# Mutating a minibinder against a Fur family transcriptional regulator

The target was a Fur family transcriptional regulator.

Target sequence: MAVVEELTGREAVIQRLRDVGLRVTGPRLEVLTVLAAGGHLDVEAITTTARERLGTLTSQAVYEMLRHFQETGLVSKFDRPGLPAVFEISGPAHQHALCTSCGRVENVSATAPEPPRGALPQWRVDDAEVVFKGLCPDCRAGESAA

Starting binder: SPEELFLKHGFDLKNHKVVELKYGDISVPATIKYIGEDEGKVYYYDAKEGKIKSKLVEYDENFDFENNGIAEYEYILKKLLQ

Predicted complex (target, then binder):
Amino acid sequence: MAVVEELTGREAVIQRLRDVGLRVTGPRLEVLTVLAAGGHLDVEAITTTARERLGTLTSQAVYEMLRHFQETGLVSKFDRPGLPAVFEISGPAHQHALCTSCGRVENVSATAPEPPRGALPQWRVDDAEVVFKGLCPDCRAGESAA
Amino acid sequence: SPEELFLKHGFDLKNHKVVELKYGDISVPATIKYIGEDEGKVYYYDAKEGKIKSKLVEYDENFDFENNGIAEYEYILKKLLQ
Repeated sequence: MAVVEELTGREAVIQRLRDVGLRVTGPRLEVLTVLAAGGHLDVEAITTTARERLGTLTSQAVYEMLRHFQETGLVSKFDRPGLPAVFEISGPAHQHALCTSCGRVENVSATAPEPPRGALPQWRVDDAEVVFKGLCPDCRAGESAA
Repeated sequence: SPEELFLKHGFDLKNHKVVELKYGDISVPATIKYIGEDEGKVYYYDAKEGKIKSKLVEYDENFDFENNGIAEYEYILKKLLQ
């Protein structure tokens, strides 16, 4: 698992907030810092972790901040069927793997395939994304355990 | 202690972090409930009245985040002392 280094720590988060015109406040700093540490987190995980430094923080305040972070391009949202959405720091284009048993999401360094020649006549195709669906290593180990 | 005082007023210390709000020589024990992106409800000890009071504090254009967030507590205390 990649660990976000201290180089992406509090000073970097402060600068990211200023770069998009958001006032730097304790709540914004701590929520965005949680996401800057990496991974795909739902609101409950973000809120629980941010509370370690803030104390009491409502889920509604977290939803409000995430919405504005998403609108400004700091954060990306990934919807999962039947599970809470997860959020991550926005970064270079990438693909995702989704575990259909536990909901684990991982980044995949891959390009999406181009459509077959002639499959989308007269389209301008600007983007494509791929979600690889299956079982993560932990869920696969659970299948094989005896 | 400040934690005991908040407990007596029904605050669960697991969910309520007690901090010291400081400005100059003044230090006030408090717990902040962040209820919105730019606002918190501040419960603070008023030593003159011997009780916990509360006030809604909103961040506005006068807020300054300098000194690694120390200014946030100073800003909040200034709002409480108005």

All structures and binding outcomes described here were predicted computationally, and none was measured.

## Step 1: G40M

For the G40M variant, predicted binding to the target improved, and it became the parent. Binder position 40, in the third strand, made no lasting contact as either glycine or methionine. Elsewhere, binder Y59 picked up packing against target P27, F63 against target T25, and Y34 a backbone hydrogen bond to target T58. Any benefit was presumably indirect, perhaps from methionine favoring a strand more than glycine does.

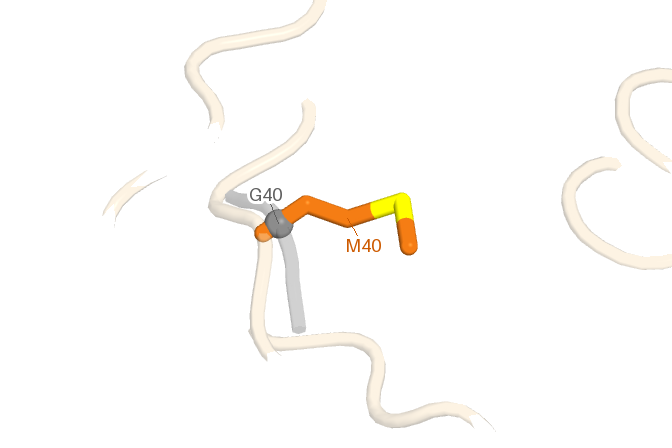
G40M has no target residue near enough to draw; close-ups show old side chains in gray, new ones in orange and target residues in blue. These views use one predicted model apiece and draw its polar contacts as dashes; the text goes by what most predictions agree on, which may be fewer bonds.

## Step 2: H16G, V28I, E61D

Swapping in H16G, V28I and E61D gave a design predicted to bind much like the parent, which was kept. In the binder's loops, position 16 still only grazed the target, while D61 formed a salt bridge with target R23. Strand position 28 stayed out of contact. Binder N15 and K17 lost their hydrogen bonds to target T56 and R53, possibly cancelling the gain.

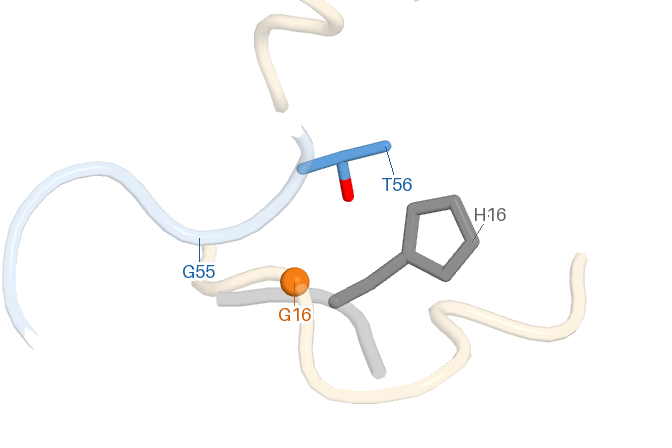
H16G beside target G55 and T56.

## Step 3: N15Y, F63E

With N15Y and F63E, the binder's modelled hold loosened. Y15 kept the backbone hydrogen bond to target T56. Binder loop residue F63 had lain against target R23 and T25, whereas glutamate made only a backbone hydrogen bond to R23, with no salt bridge. Binder F65 also came off target V24. Lost aromatic packing seemed the likelier cause, though neither mutation was tested alone.

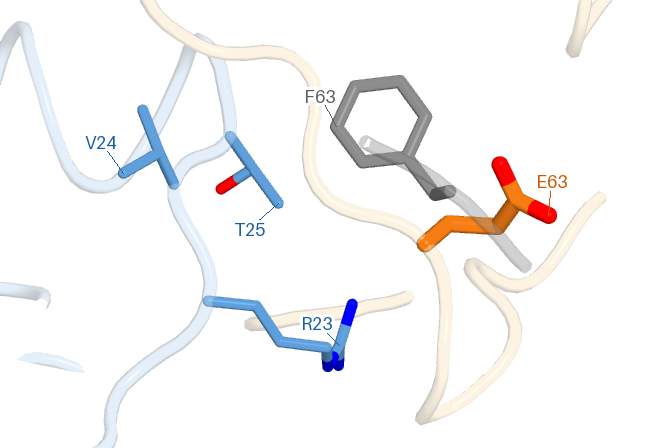
F63E with target R23, V24 and T25.

## Step 4: Y34L

For Y34L, predicted binding deteriorated sharply. Y34, in the binder's second strand, had packed against target P27, L54 and L57 while its backbone paired with that of T56 and T58. Leucine kept P27 and L57 and reached A61, but lost L54 and the pairing. Neighboring I35 also let go of target T58. The ring probably filled this hydrophobic site in a way that kept the strand aligned.

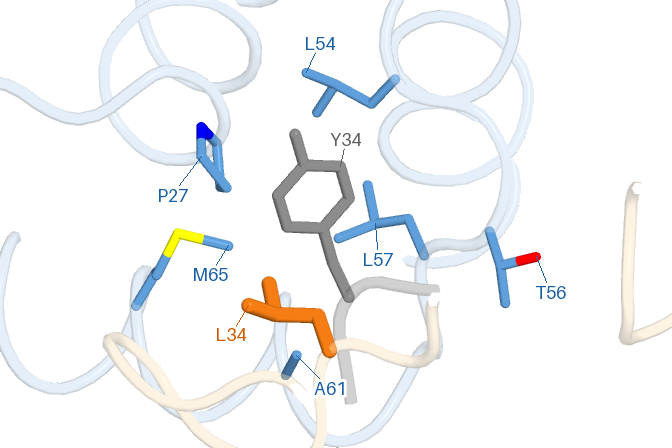
Y34L among target P27, L54, T56, L57, A61 and M65.

## Step 5: E61N, D64I, F65Y

Introducing E61N, D64I and F65Y produced a stronger predicted binder and the next parent. All three lay in one binder loop. N61 hydrogen-bonded to target R23, which glutamate had only brushed, and I64 made no steady contact. Y65 retained the phenylalanine's packing on target I14, V24 and L29, added T25, and exchanged a backbone hydrogen bond to R18 for a hydrogen bond to R10. Tyrosine plausibly suited a greasy patch with a polar rim, but the credit belonged to the set.

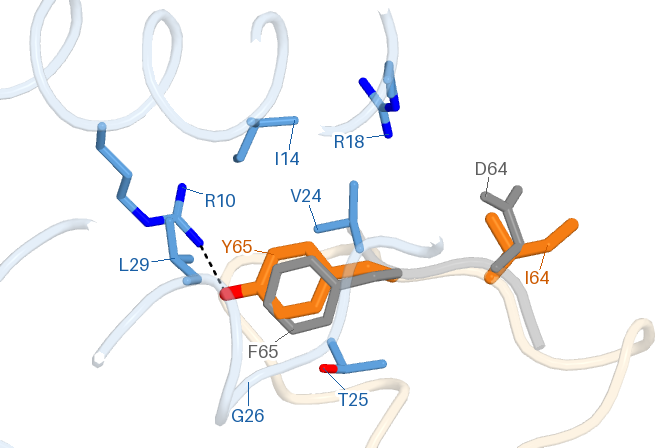
F65Y and D64I with target R10, I14, R18, V24, T25, G26 and L29.

## Step 6: I32Y, K33Q, Y65W

With I32Y, K33Q and Y65W, the computed grip weakened. On the binder's second strand, Y32 gained a backbone hydrogen bond to target T56, and Q33 packed on T58 as well as T56. However, W65 lost target R10 and I14 while picking up G26, and binder N15, K17 and E72 lost their hydrogen bonds to the target. The larger indole may have fitted the patch poorly.

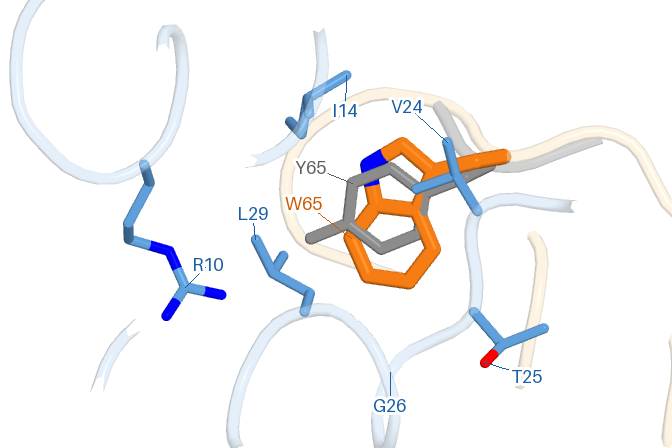
Y65W with target R10, I14, V24, T25, G26 and L29.

## Step 7: E37Q

For E37Q, predicted binding was essentially unchanged, and the parent stayed. Binder E37, just past the second strand, had formed a salt bridge with target R28 and a hydrogen bond with H68, but sat near the like charge of target E64. Glutamine hydrogen-bonded to R28 and H68 and still packed on target E64, M65 and H68. Reach and hydrogen bonding apparently mattered more than charge. Binder Y65 also lost its bond to target R10 without evident cost.

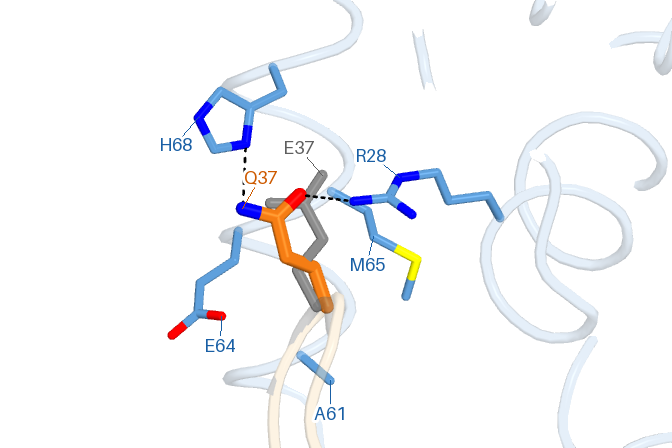
E37Q with target R28, A61, E64, M65 and H68.

## Step 8: K17Y, I35W, E37H

Swapping in K17Y, I35W and E37H gave a far weaker predicted binder, which the model could not place reliably. In the parent, K17 had bonded to the backbone of target R53, I35 had rested on T58, and E37 had engaged R28. Rings may have crowded these sites, but no dependable contacts were available to tell.

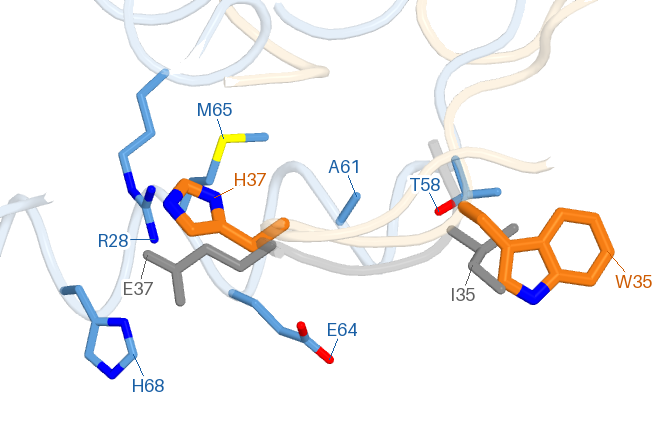
E37H and I35W, laid onto the parent's pose, with target R28, T58, A61, E64, M65 and H68.

## Step 9: N15L, G36Y, E72V

With N15L, G36Y and E72V, the modelled hold loosened greatly. L15 lost the backbone hydrogen bond to target T56, and V72, in the binder's second helix, could not replace glutamate's bond to the backbone of target G26. Y36 made only glancing contact despite its bulk. The binder shifted, with Y34 leaving target P27 and I35 moving onto P27, L54 and T56, which suggested that the strand had slipped.

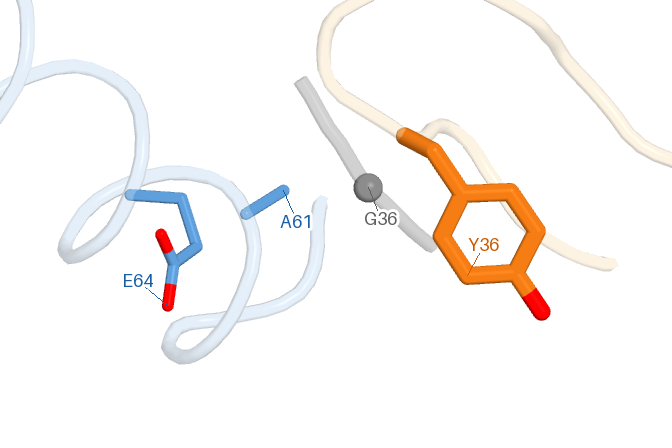
G36Y near target A61 and E64.

## Step 10: I35L, G36L, E37S

For the I35L, G36L and E37S variant, predicted binding declined. L35 kept its backbone hydrogen bond to target T58 but stopped packing there, while L36 added packing on target Q60 and E64. S37 hydrogen-bonded to target E64 but lost R28 and H68, probably being too short to reach them.

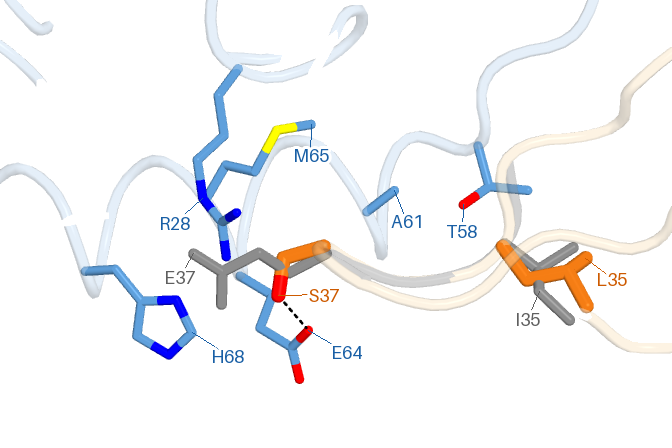
E37S and I35L with target R28, T58, A61, E64, M65 and H68.

## Step 11: K33Y, Y34D, F63Y

Introducing K33Y, Y34D and F63Y left a much weaker predicted binder with no trustworthy placement. The original residues had packed on target T56, the P27/L54/L57 site, and R23 and T25, respectively. Given step 4, a small charged aspartate facing that hydrophobic site was the leading suspect, although it was not isolated.

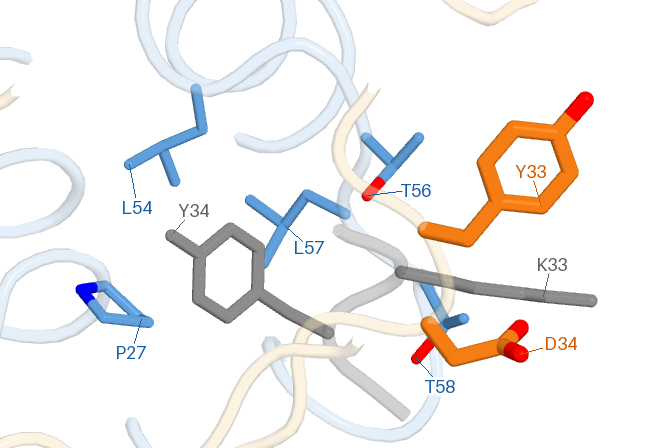
Y34D and K33Y with target P27, L54, T56, L57 and T58.

## Step 12: K17N, K33E, N68P

With K17N, K33E and N68P, the computed hold slackened. E33 still packed on target T56, but the shorter N17 lost the bond to the backbone of target R53 and only skimmed G55. Proline at binder loop position 68 gave up asparagine's hydrogen bond to target R10. Binder N15 and Y65 lost their bonds too, so the cost may have been spread over both loops.

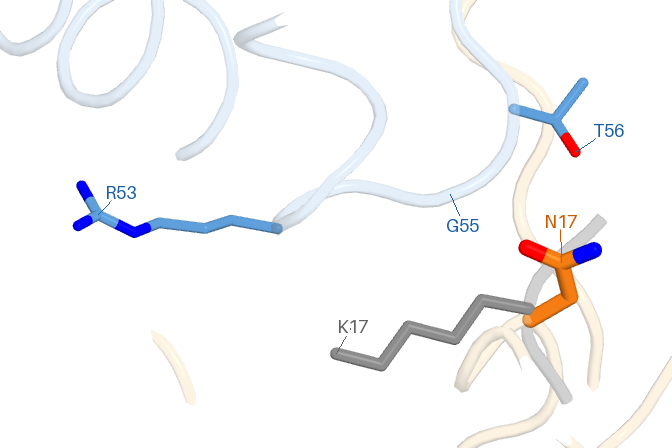
K17N near target R53, G55 and T56.

## Step 13: H16E, K33H

For H16E with K33H, predicted binding improved, making this variant the parent. Binder E16 kept histidine's hydrogen bond to target T56 without its packing, and H33 rested on T56 as lysine had. Binder Y34 lost an extra hydrogen bond to target T58 but retained the backbone pairing. These contacts did not explain the gain.

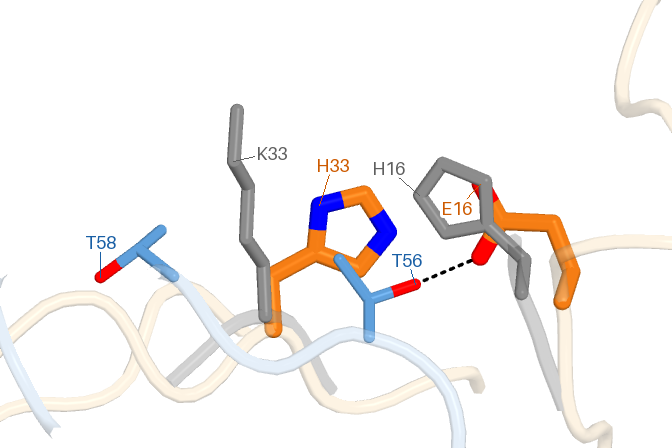
K33H and H16E with target T56 and T58.

## Step 14: Y34A, I35E, Y65E

Swapping in Y34A, I35E and Y65E gave a far weaker predicted binder, and its position on the target became uncertain. Together they removed the ring against target P27, L54 and L57, the isoleucine on T58, and the ring against I14, V24 and L29. Alanine and glutamate were unlikely to replace that much hydrophobic packing.

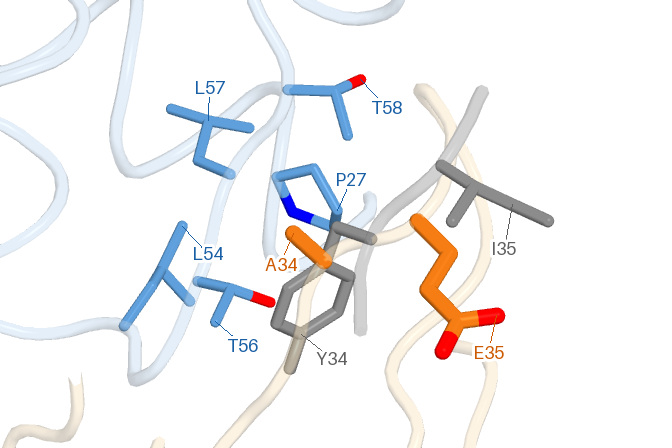
Y34A and I35E with target P27, L54, T56, L57 and T58.

## Step 15: I35L, E37T

With I35L and E37T, the modelled grip weakened severely. L35 again kept its backbone bond to target T58 but lost the packing. T37 still lay against target E64, M65 and H68, but made no hydrogen bonds and lost R28. This echoed step 10, but since both variants carried I35L, the two positions' effects could not be separated.

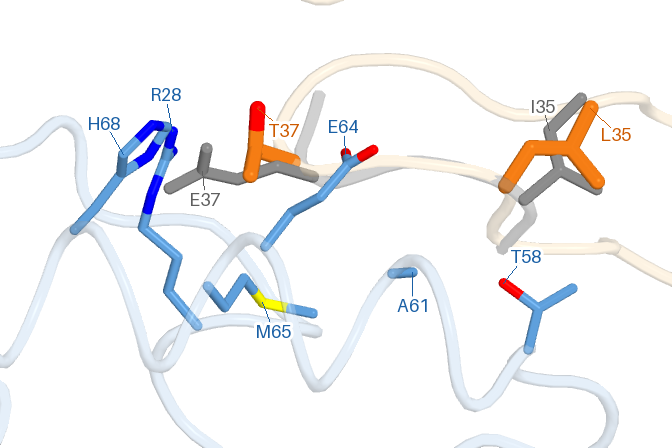
E37T and I35L with target R28, T58, A61, E64, M65 and H68.

## Step 16: F63S, Y65F

For F63S with Y65F, predicted binding fell steeply. S63 left target T25 and barely reached R23. F65 kept only target T25, losing R10, I14, V24 and L29. Phenylalanine had packed well here in the starting design, so the missing hydroxyl seemed an insufficient explanation. More likely, the F63 ring had helped position the whole loop.

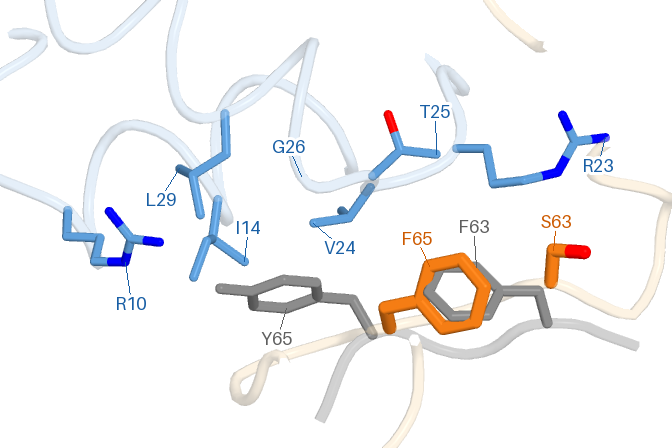
Y65F and F63S with target R10, I14, R23, V24, T25, G26 and L29.

## What the target wants from a binder

The best design came from step 13 and carried H16E, K33H, G40M, E61N, D64I and F65Y. It was predicted to bind far better than the start, with a confidently modelled interface.

Final binder: SPEELFLKHGFDLKNEKVVELKYGDISVPATIHYIGEDEMKVYYYDAKEGKIKSKLVEYDNNFIYENNGIAEYEYILKKLLQ

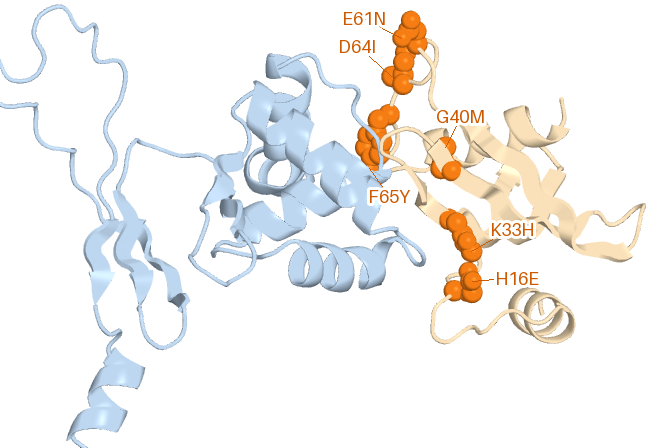
The final complex, with the target in pale blue, the binder in pale orange and side chains changed from the start as orange spheres.

The predictions favored a binder strand paired with the backbone of target T56 and T58, with Y34 filling the P27/L54/L57 site and I35 resting on T58. Binder position 37 suited a long polar side chain, glutamate or glutamine, reaching target R28 and H68, alongside D38's salt bridges to R23 and R28.

They also favored aromatic residues in the binder's later loop: Y59 and F63 against target R23 and T25, and tyrosine or phenylalanine at 65 against I14, V24 and L29. Around these, the best design kept hydrogen bonds from binder N15 and E16 to target T56, K17 to R53, N61 to R23 and E72 to G26, plus methionine at 40, away from the interface.

The clearest thing to avoid was replacing binder Y34, where even leucine was costly. With less certainty, because the mutations came in groups, the predictions disfavored replacing I35, adding bulk at 36, shortening 37, removing the ring at 63, or placing tryptophan or glutamate at 65.